Researcher: The target is a soluble lytic murein transglycosylase-like protein from Nitrobacteraceae, possibly just one domain of it: MKRLISAVAIAAVMGTSLPAFGSDIRSIIDAAADAQGIPRALAHAVVKVESNYNCRLRGRAGERGIMQVKPATAREVGVTGNLFDCATGARAGMAYLRLAISRGGSGCAGVSLYQRGVYARPRCTAYGQKVMRAFAAMH

The starting antibody Fv, with heavy (HC) and light (LC) chains each numbered sequentially, is: VH: EVQLVQSGAEVKKPGSSVKVSCKASGYTFTIQFIHWVRQAPGQGLEWIGEIITVFGKTKYNQKFKDRATLTVDKSTSTAYMELSSLRSEDTAVYYCARLLDFTPNGVENVWGQGTLVTVSS VL: DIQMTQSPSSVSASVGDRVTITCKASQSISSWLAWYQQKPGKSPKLLIYKASSLQSGVPSRFSDSGSGTDFTLTISSLQPEDFATYFCQQLFSVVRTFGGGTKVEIK

The predicted pose of the binder on its target:
Amino acid sequence: MKRLISAVAIAAVMGTSLPAFGSDIRSIIDAAADAQGIPRALAHAVVKVESNYNCRLRGRAGERGIMQVKPATAREVGVTGNLFDCATGARAGMAYLRLAISRGGSGCAGVSLYQRGVYARPRCTAYGQKVMRAFAAMH
Amino acid sequence: EVQLVQSGAEVKKPGSSVKVSCKASGYTFTIQFIHWVRQAPGQGLEWIGEIITVFGKTKYNQKFKDRATLTVDKSTSTAYMELSSLRSEDTAVYYCARLLDFTPNGVENVWGQGTLVTVSS
Amino acid sequence: DIQMTQSPSSVSASVGDRVTITCKASQSISSWLAWYQQKPGKSPKLLIYKASSLQSGVPSRFSDSGSGTDFTLTISSLQPEDFATYFCQQLFSVVRTFGGGTKVEIK
């Protein structure tokens, strides 16, 4: 398991070593989760299920990037920019996940709202079960 | 540590409007549902609506949809509820609240202190 | 909107009595319900959410039961500090509706 080291100081060294995208991606996810008060393991479980850490993933229904956020959803949570950028996609997804958890809790029902939408009726779905299994495996 | 502090009591005439403020303190305002609820004297609680603070997206109780307007000012961490075409039956205490905000440590349920709005001639 | 019908509207009881308050939803809300206590001049306080999860610091004499459409809050042995009005709220839909309230008065 790679623990992401803060690359902020390393970013000033520019081009001496491009950080491995895996290391940068995990640090990006951790920062976005922390900004929303989401447990890092839960955030990583959602990322793994949504894209398996692929910032360039395009979903069949117009979902984009590492957390598979639709452009309309990003606008709803006040995030602008390219959702295929790892940091932008993570920020949008974590903001929406925060809303889902706020409505339905951090268990299966609340996590399922991430896929179903924050205005849907809370219920535990196969999606939520998949995330909760990934979450359990990360402990 | 989150507190919701509301504006003071108001006396209004029928047909006018009122705008109640709700300032959040002690925590960031940006990704929250803020609910508005009222309570007429001797009556139960009546949900008016909610607003997502970061974007200003709203949902309303159908009863209030034509008269209530929920807004936010993110720069001041303040939510607003405006109720127009006031009638005497709108006399109530108006609350803002973070209702049932699930966190890893449990459920947060934070209410403002309430704002009495009296509608009389 | 889901309507919540709460009964009784008031009850007079003595310290030590068992008090039961009911809420009925106009359609199934599964277990998505909360109970609140409100004392005069104060904002409501959450007692129980999502059927049977007591809030931290809420005495064990408070309990709830039910699912679907019919829900009950029970105070097993009324205490002087339990003089208050009690409300249910459904959490099933985005439009969060409340019961009409039950005022518990101590004789």

Modeller: All structures and changes in binding here are computed predictions, and none is confirmed by measurement.

Researcher: What does HC V54T do?

Modeller: Computed binding goes down sharply. HC V54, in CDR-H2, rests against target V77. Threonine is similar in shape but swaps a methyl for a hydroxyl, which may suit that hydrophobic contact poorly. The mutant has no reliable pose to confirm this.

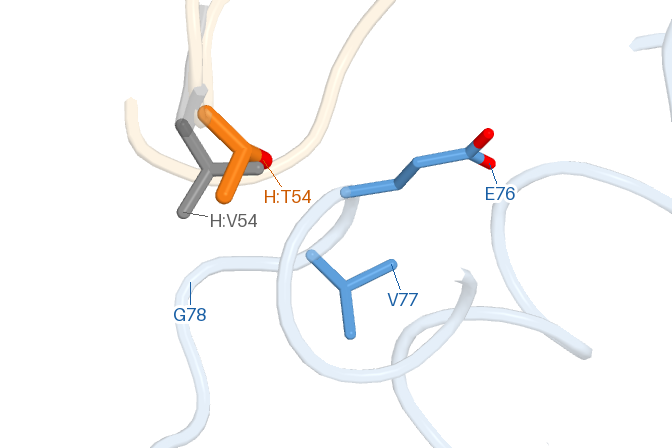
HC V54T near target E76, V77 and G78, with the old side chain gray, the new one orange and target residues blue. Throughout, dashed lines are the polar contacts of just the one model drawn; the text goes by what most predictions agree on, which may be fewer bonds.

Researcher: And HC R98Q?

Modeller: That design is expected to be a much weaker binder. HC R98, at the base of CDR-H3, lies near the target's own R98, so losing a positive charge looks helpful. The contacts don't explain the drop, though the arginine may support the loop's shape.

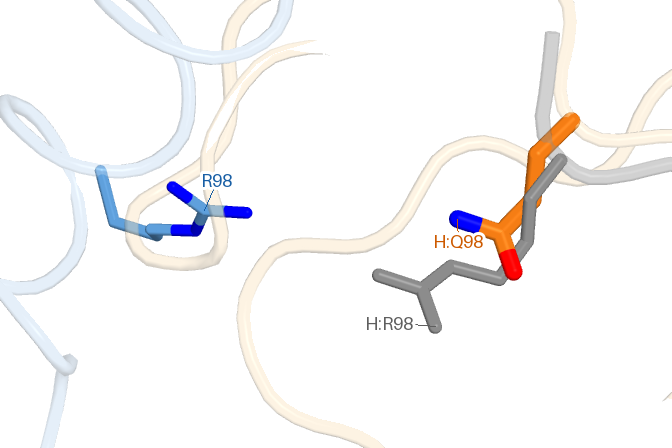
HC R98Q beside target R98, overlaid on the earlier pose.

Researcher: What about HC V54T/LC F92Y?

Modeller: Computed binding goes far down from the starting design, which is still the current lead. LC F92, in CDR-L3, lies against target R121, but neither new side chain can be placed with confidence. Since HC V54T does badly alone, this says little about the tyrosine.

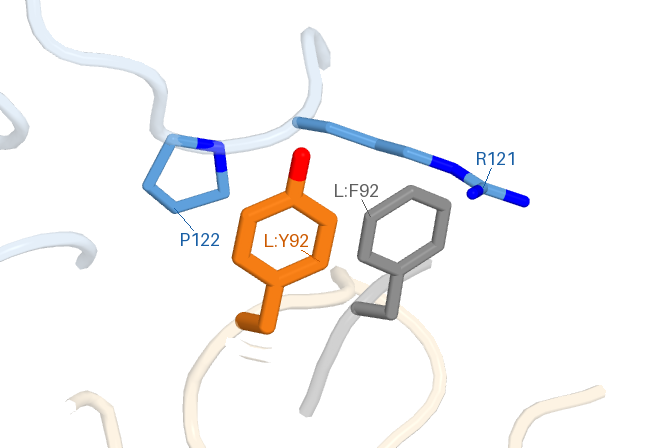
LC F92Y with target R121 and P122.

Researcher: How does LC W32T fare?

Modeller: It is expected to be a far weaker binder. In CDR-L1, the tryptophan spreads over target G104, A109 and P122. Such small residues let a broad ring come close, and threonine is probably too short to cover the same surface.

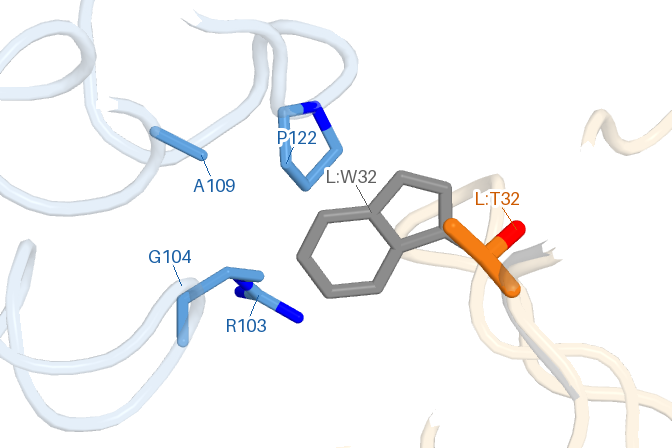
LC W32T near target G104, A109 and P122, overlaid on the earlier pose.

Researcher: What happens with HC I52E?

Modeller: Computed binding goes down steeply. HC I52, in CDR-H2, meets target L99, as do HC I31 and F33. A carboxylate in that hydrophobic cluster would likely lose its surrounding water for little return, and might also repel target E76.

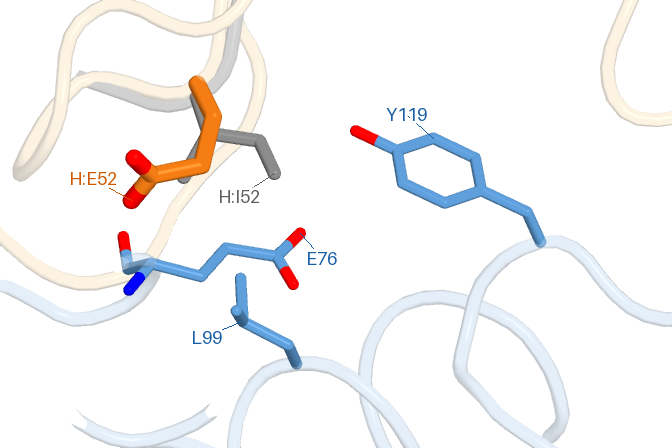
HC I52E among target E76, L99 and Y119, overlaid on the earlier pose.

Researcher: And HC K59R/LC V94A?

Modeller: The pair is expected to make a much weaker binder. HC K59 in CDR-H2 and LC V94 in CDR-L3 both touch target Y119, and the valine also reaches target R103. Alanine may leave a gap, or arginine's larger head may crowd the tyrosine; their effects can't be separated.

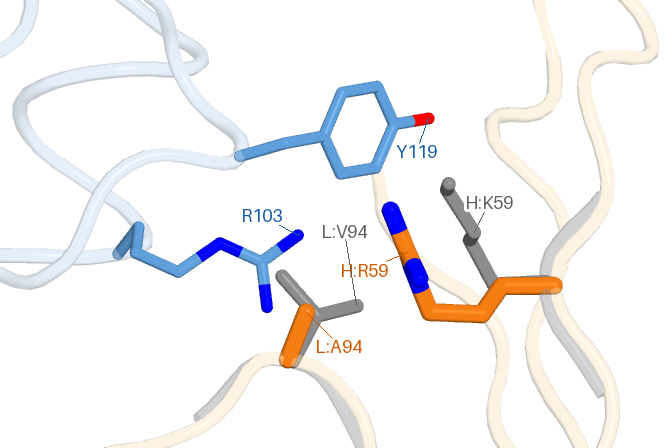
HC K59R/LC V94A with target R103 and Y119, overlaid on the earlier pose.

Researcher: What comes of HC K57Y/F102E?

Modeller: Computed binding goes down by a wide margin. HC K57, in CDR-H2, forms a salt bridge with target E76 and leans on target Y119. HC F102, in CDR-H3, contacts target I101, R103, G104 and G105, and hydrogen-bonds through its backbone to target R98. Tyrosine cannot keep the salt bridge, and glutamate replaces a ring with a charge, so either could be responsible.

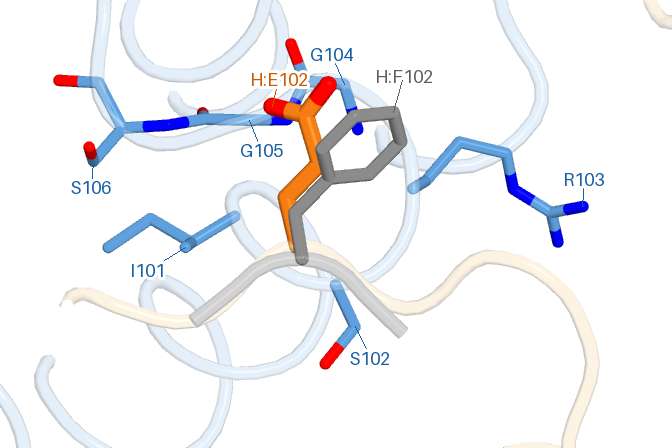
HC F102E along target I101 to S106, overlaid on the earlier pose.

Researcher: How about HC F33Y/LC V94L?

Modeller: A far weaker binder is expected. HC F33, in CDR-H1, sits against target L99 and R103, while LC V94 meets target R103 and Y119. Both mutations add bulk around that arginine, so crowding is plausible, but there is no dependable model of the complex to show it.

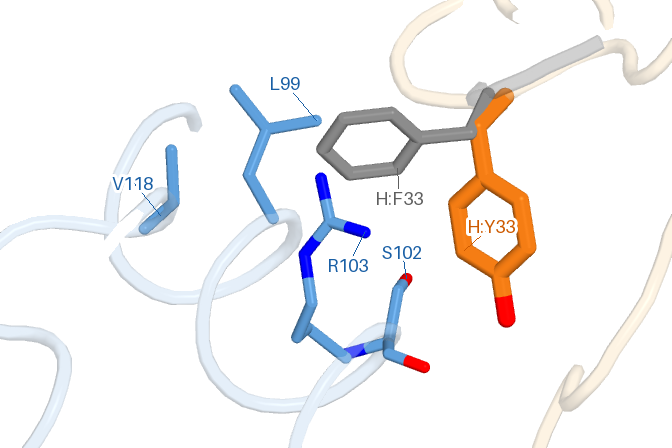
HC F33Y near target L99, R103 and V118, overlaid on the earlier pose.

Researcher: What does HC F102N do?

Modeller: Computed binding goes down heavily, and the starting design remains the current lead. The small, polar asparagine presumably gives up the ring's packing against target I101 and R103 to G105 without supplying anything in exchange.

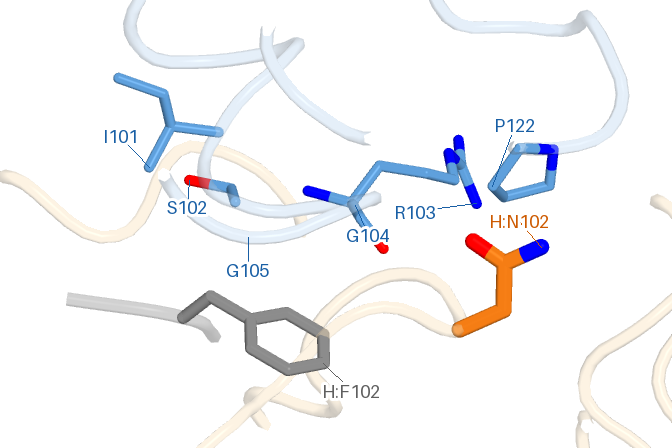
HC F102N near target I101 to G105 and P122, overlaid on the earlier pose.

Researcher: And HC F55V/F102E?

Modeller: This design is expected to be a much stronger binder and becomes the current lead. In CDR-H2, HC F55 lies against target R75 and E76, whereas valine meets target E76 and V77. HC E102 keeps the backbone bond to target R98 and the contact with target G105, trading the ring's other packing for a hydrogen bond to the backbone of target S106.

Elsewhere, LC Q27 gains a hydrogen bond to target R121, HC V54 leaves target V77, and HC R98 is no longer near target R98. Neither mutation is isolated, but HC E102 is evidently tolerated here, which casts suspicion on HC K57Y in the earlier pair.

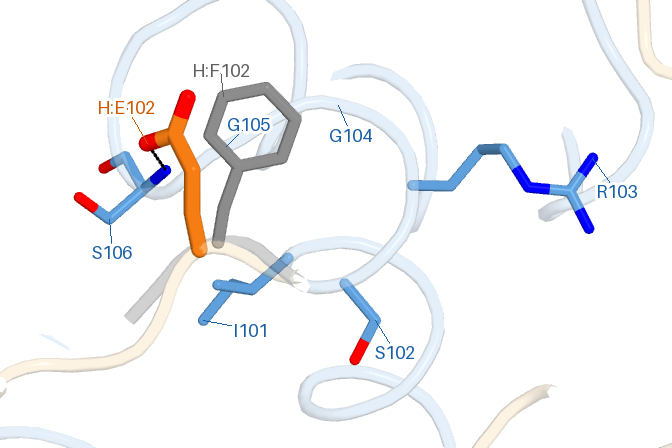
HC F102E along target I101 to S106.

Researcher: From there, what does HC F33Y/T103S do?

Modeller: Computed binding goes down a long way. In the current lead, HC F33 nestles among target L99, R103, V118 and Y119, while HC T103 in CDR-H3 only grazes target R98. Both designs with HC Y33 fare badly, suggesting that its hydroxyl doesn't fit, though each carries another mutation.

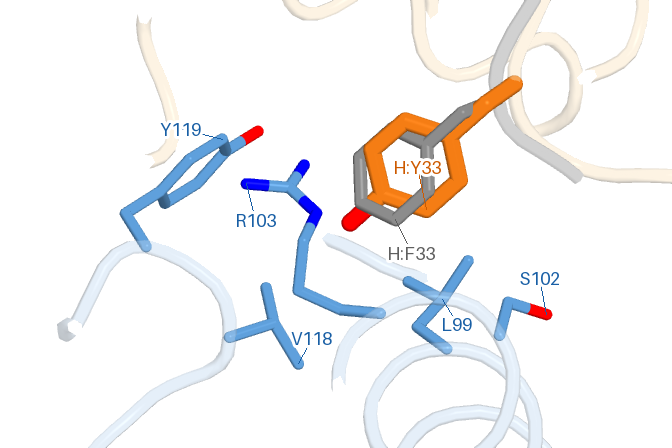
HC F33Y among target L99, R103, V118 and Y119, overlaid on the earlier pose.

Researcher: What about HC E50K?

Modeller: It is expected to be a much weaker binder than the current lead. HC E50, in CDR-H2, makes a salt bridge with target R103. Lysine likely turns that attraction into repulsion, where LC R96 already places a positive charge nearby.

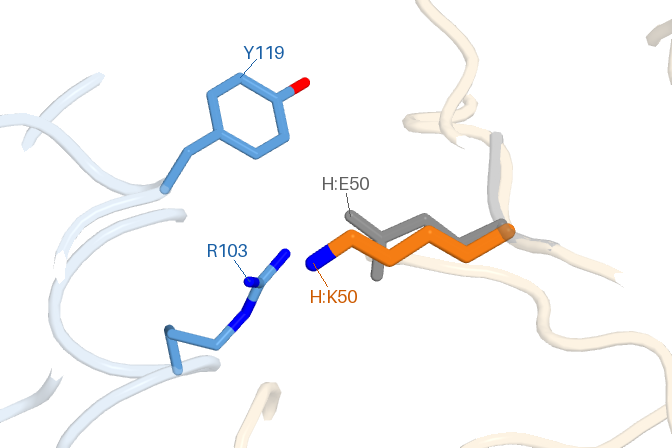
HC E50K with target R103 and Y119, overlaid on the earlier pose.

Researcher: How does HC E102F/LC F92Y fare?

Modeller: Computed binding goes up, making this the current lead, with HC V55 retained. The restored HC F102 keeps the backbone bond to target R98 and touches target I101 instead of G105 and S106. LC Y92 lies against target R121 and P122, just as phenylalanine does. HC R98 is again close to target R98, and HC P104 loses contact with target G37. These shifts don't clearly explain the gain, and neither mutation can take sole credit.

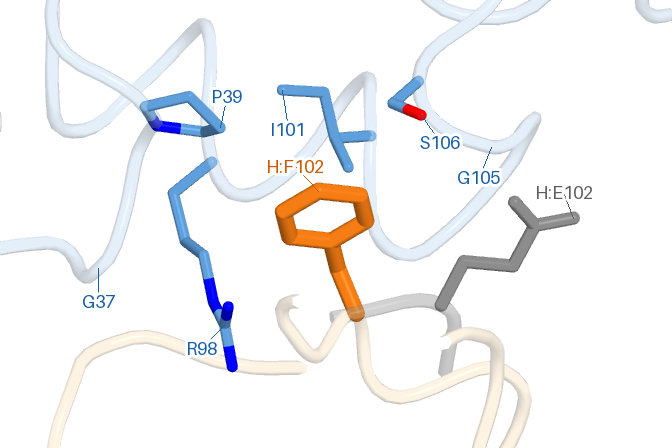
HC E102F near target R98, I101, G105 and S106.

Researcher: And HC V55S?

Modeller: The design is expected to be a stronger binder and takes over as the current lead. Valine touches target E76 and V77; serine stays against E76 and hydrogen-bonds to its backbone. A small hydroxyl that reaches the main chain seems worth more here than valine's extra hydrophobic contact.

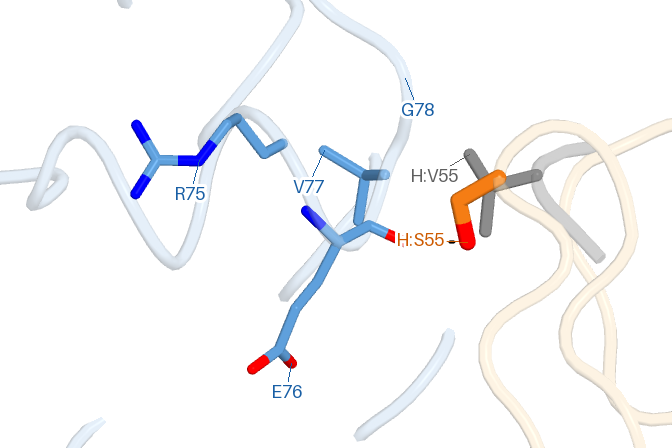
HC V55S beside target R75, E76, V77 and G78.

Researcher: Which design is best overall?

Modeller: The current lead, whose net mutations are HC F55S/LC F92Y. It has a confidently modelled interface and is expected to be a much stronger binder than the start: VH: EVQLVQSGAEVKKPGSSVKVSCKASGYTFTIQFIHWVRQAPGQGLEWIGEIITVSGKTKYNQKFKDRATLTVDKSTSTAYMELSSLRSEDTAVYYCARLLDFTPNGVENVWGQGTLVTVSS VL: DIQMTQSPSSVSASVGDRVTITCKASQSISSWLAWYQQKPGKSPKLLIYKASSLQSGVPSRFSDSGSGTDFTLTISSLQPEDFATYFCQQLYSVVRTFGGGTKVEIK

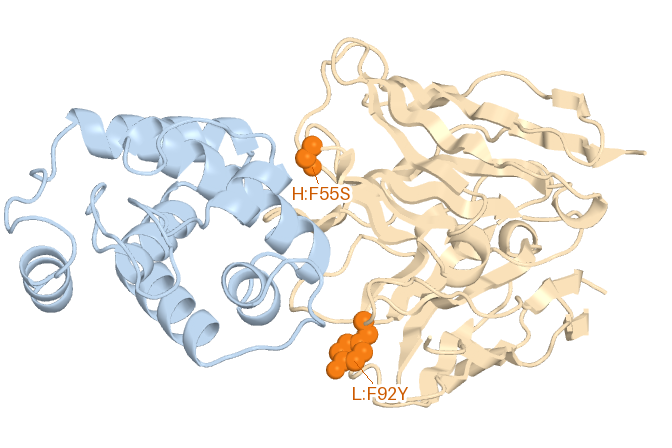
The final complex, with the target pale blue, the binder pale orange and the side chains of HC F55S/LC F92Y as orange spheres.

Researcher: What does this target want from a binder?

Modeller: The predictions favor hydrophobic HC I31, F33 and I52 around target L99, flanked by salt bridges from HC E50, K57 and D101 to target R103, E76 and R98, respectively. They also favor broad rings: LC W32 over target G104, A109 and P122, and an aromatic at LC 92 against target R121 and P122. HC 55 does best with a small side chain that can hydrogen-bond to the backbone of target E76. HC 102 suits phenylalanine, with glutamate tolerated alongside HC V55.

They argue against reversing the charge at HC 50, putting an acid at HC 52 or shrinking LC W32, and against HC V54T, R98Q and F102N. HC F33Y, K57Y and K59R, and resizing LC V94, also look unfavorable, though that evidence comes only from paired mutations.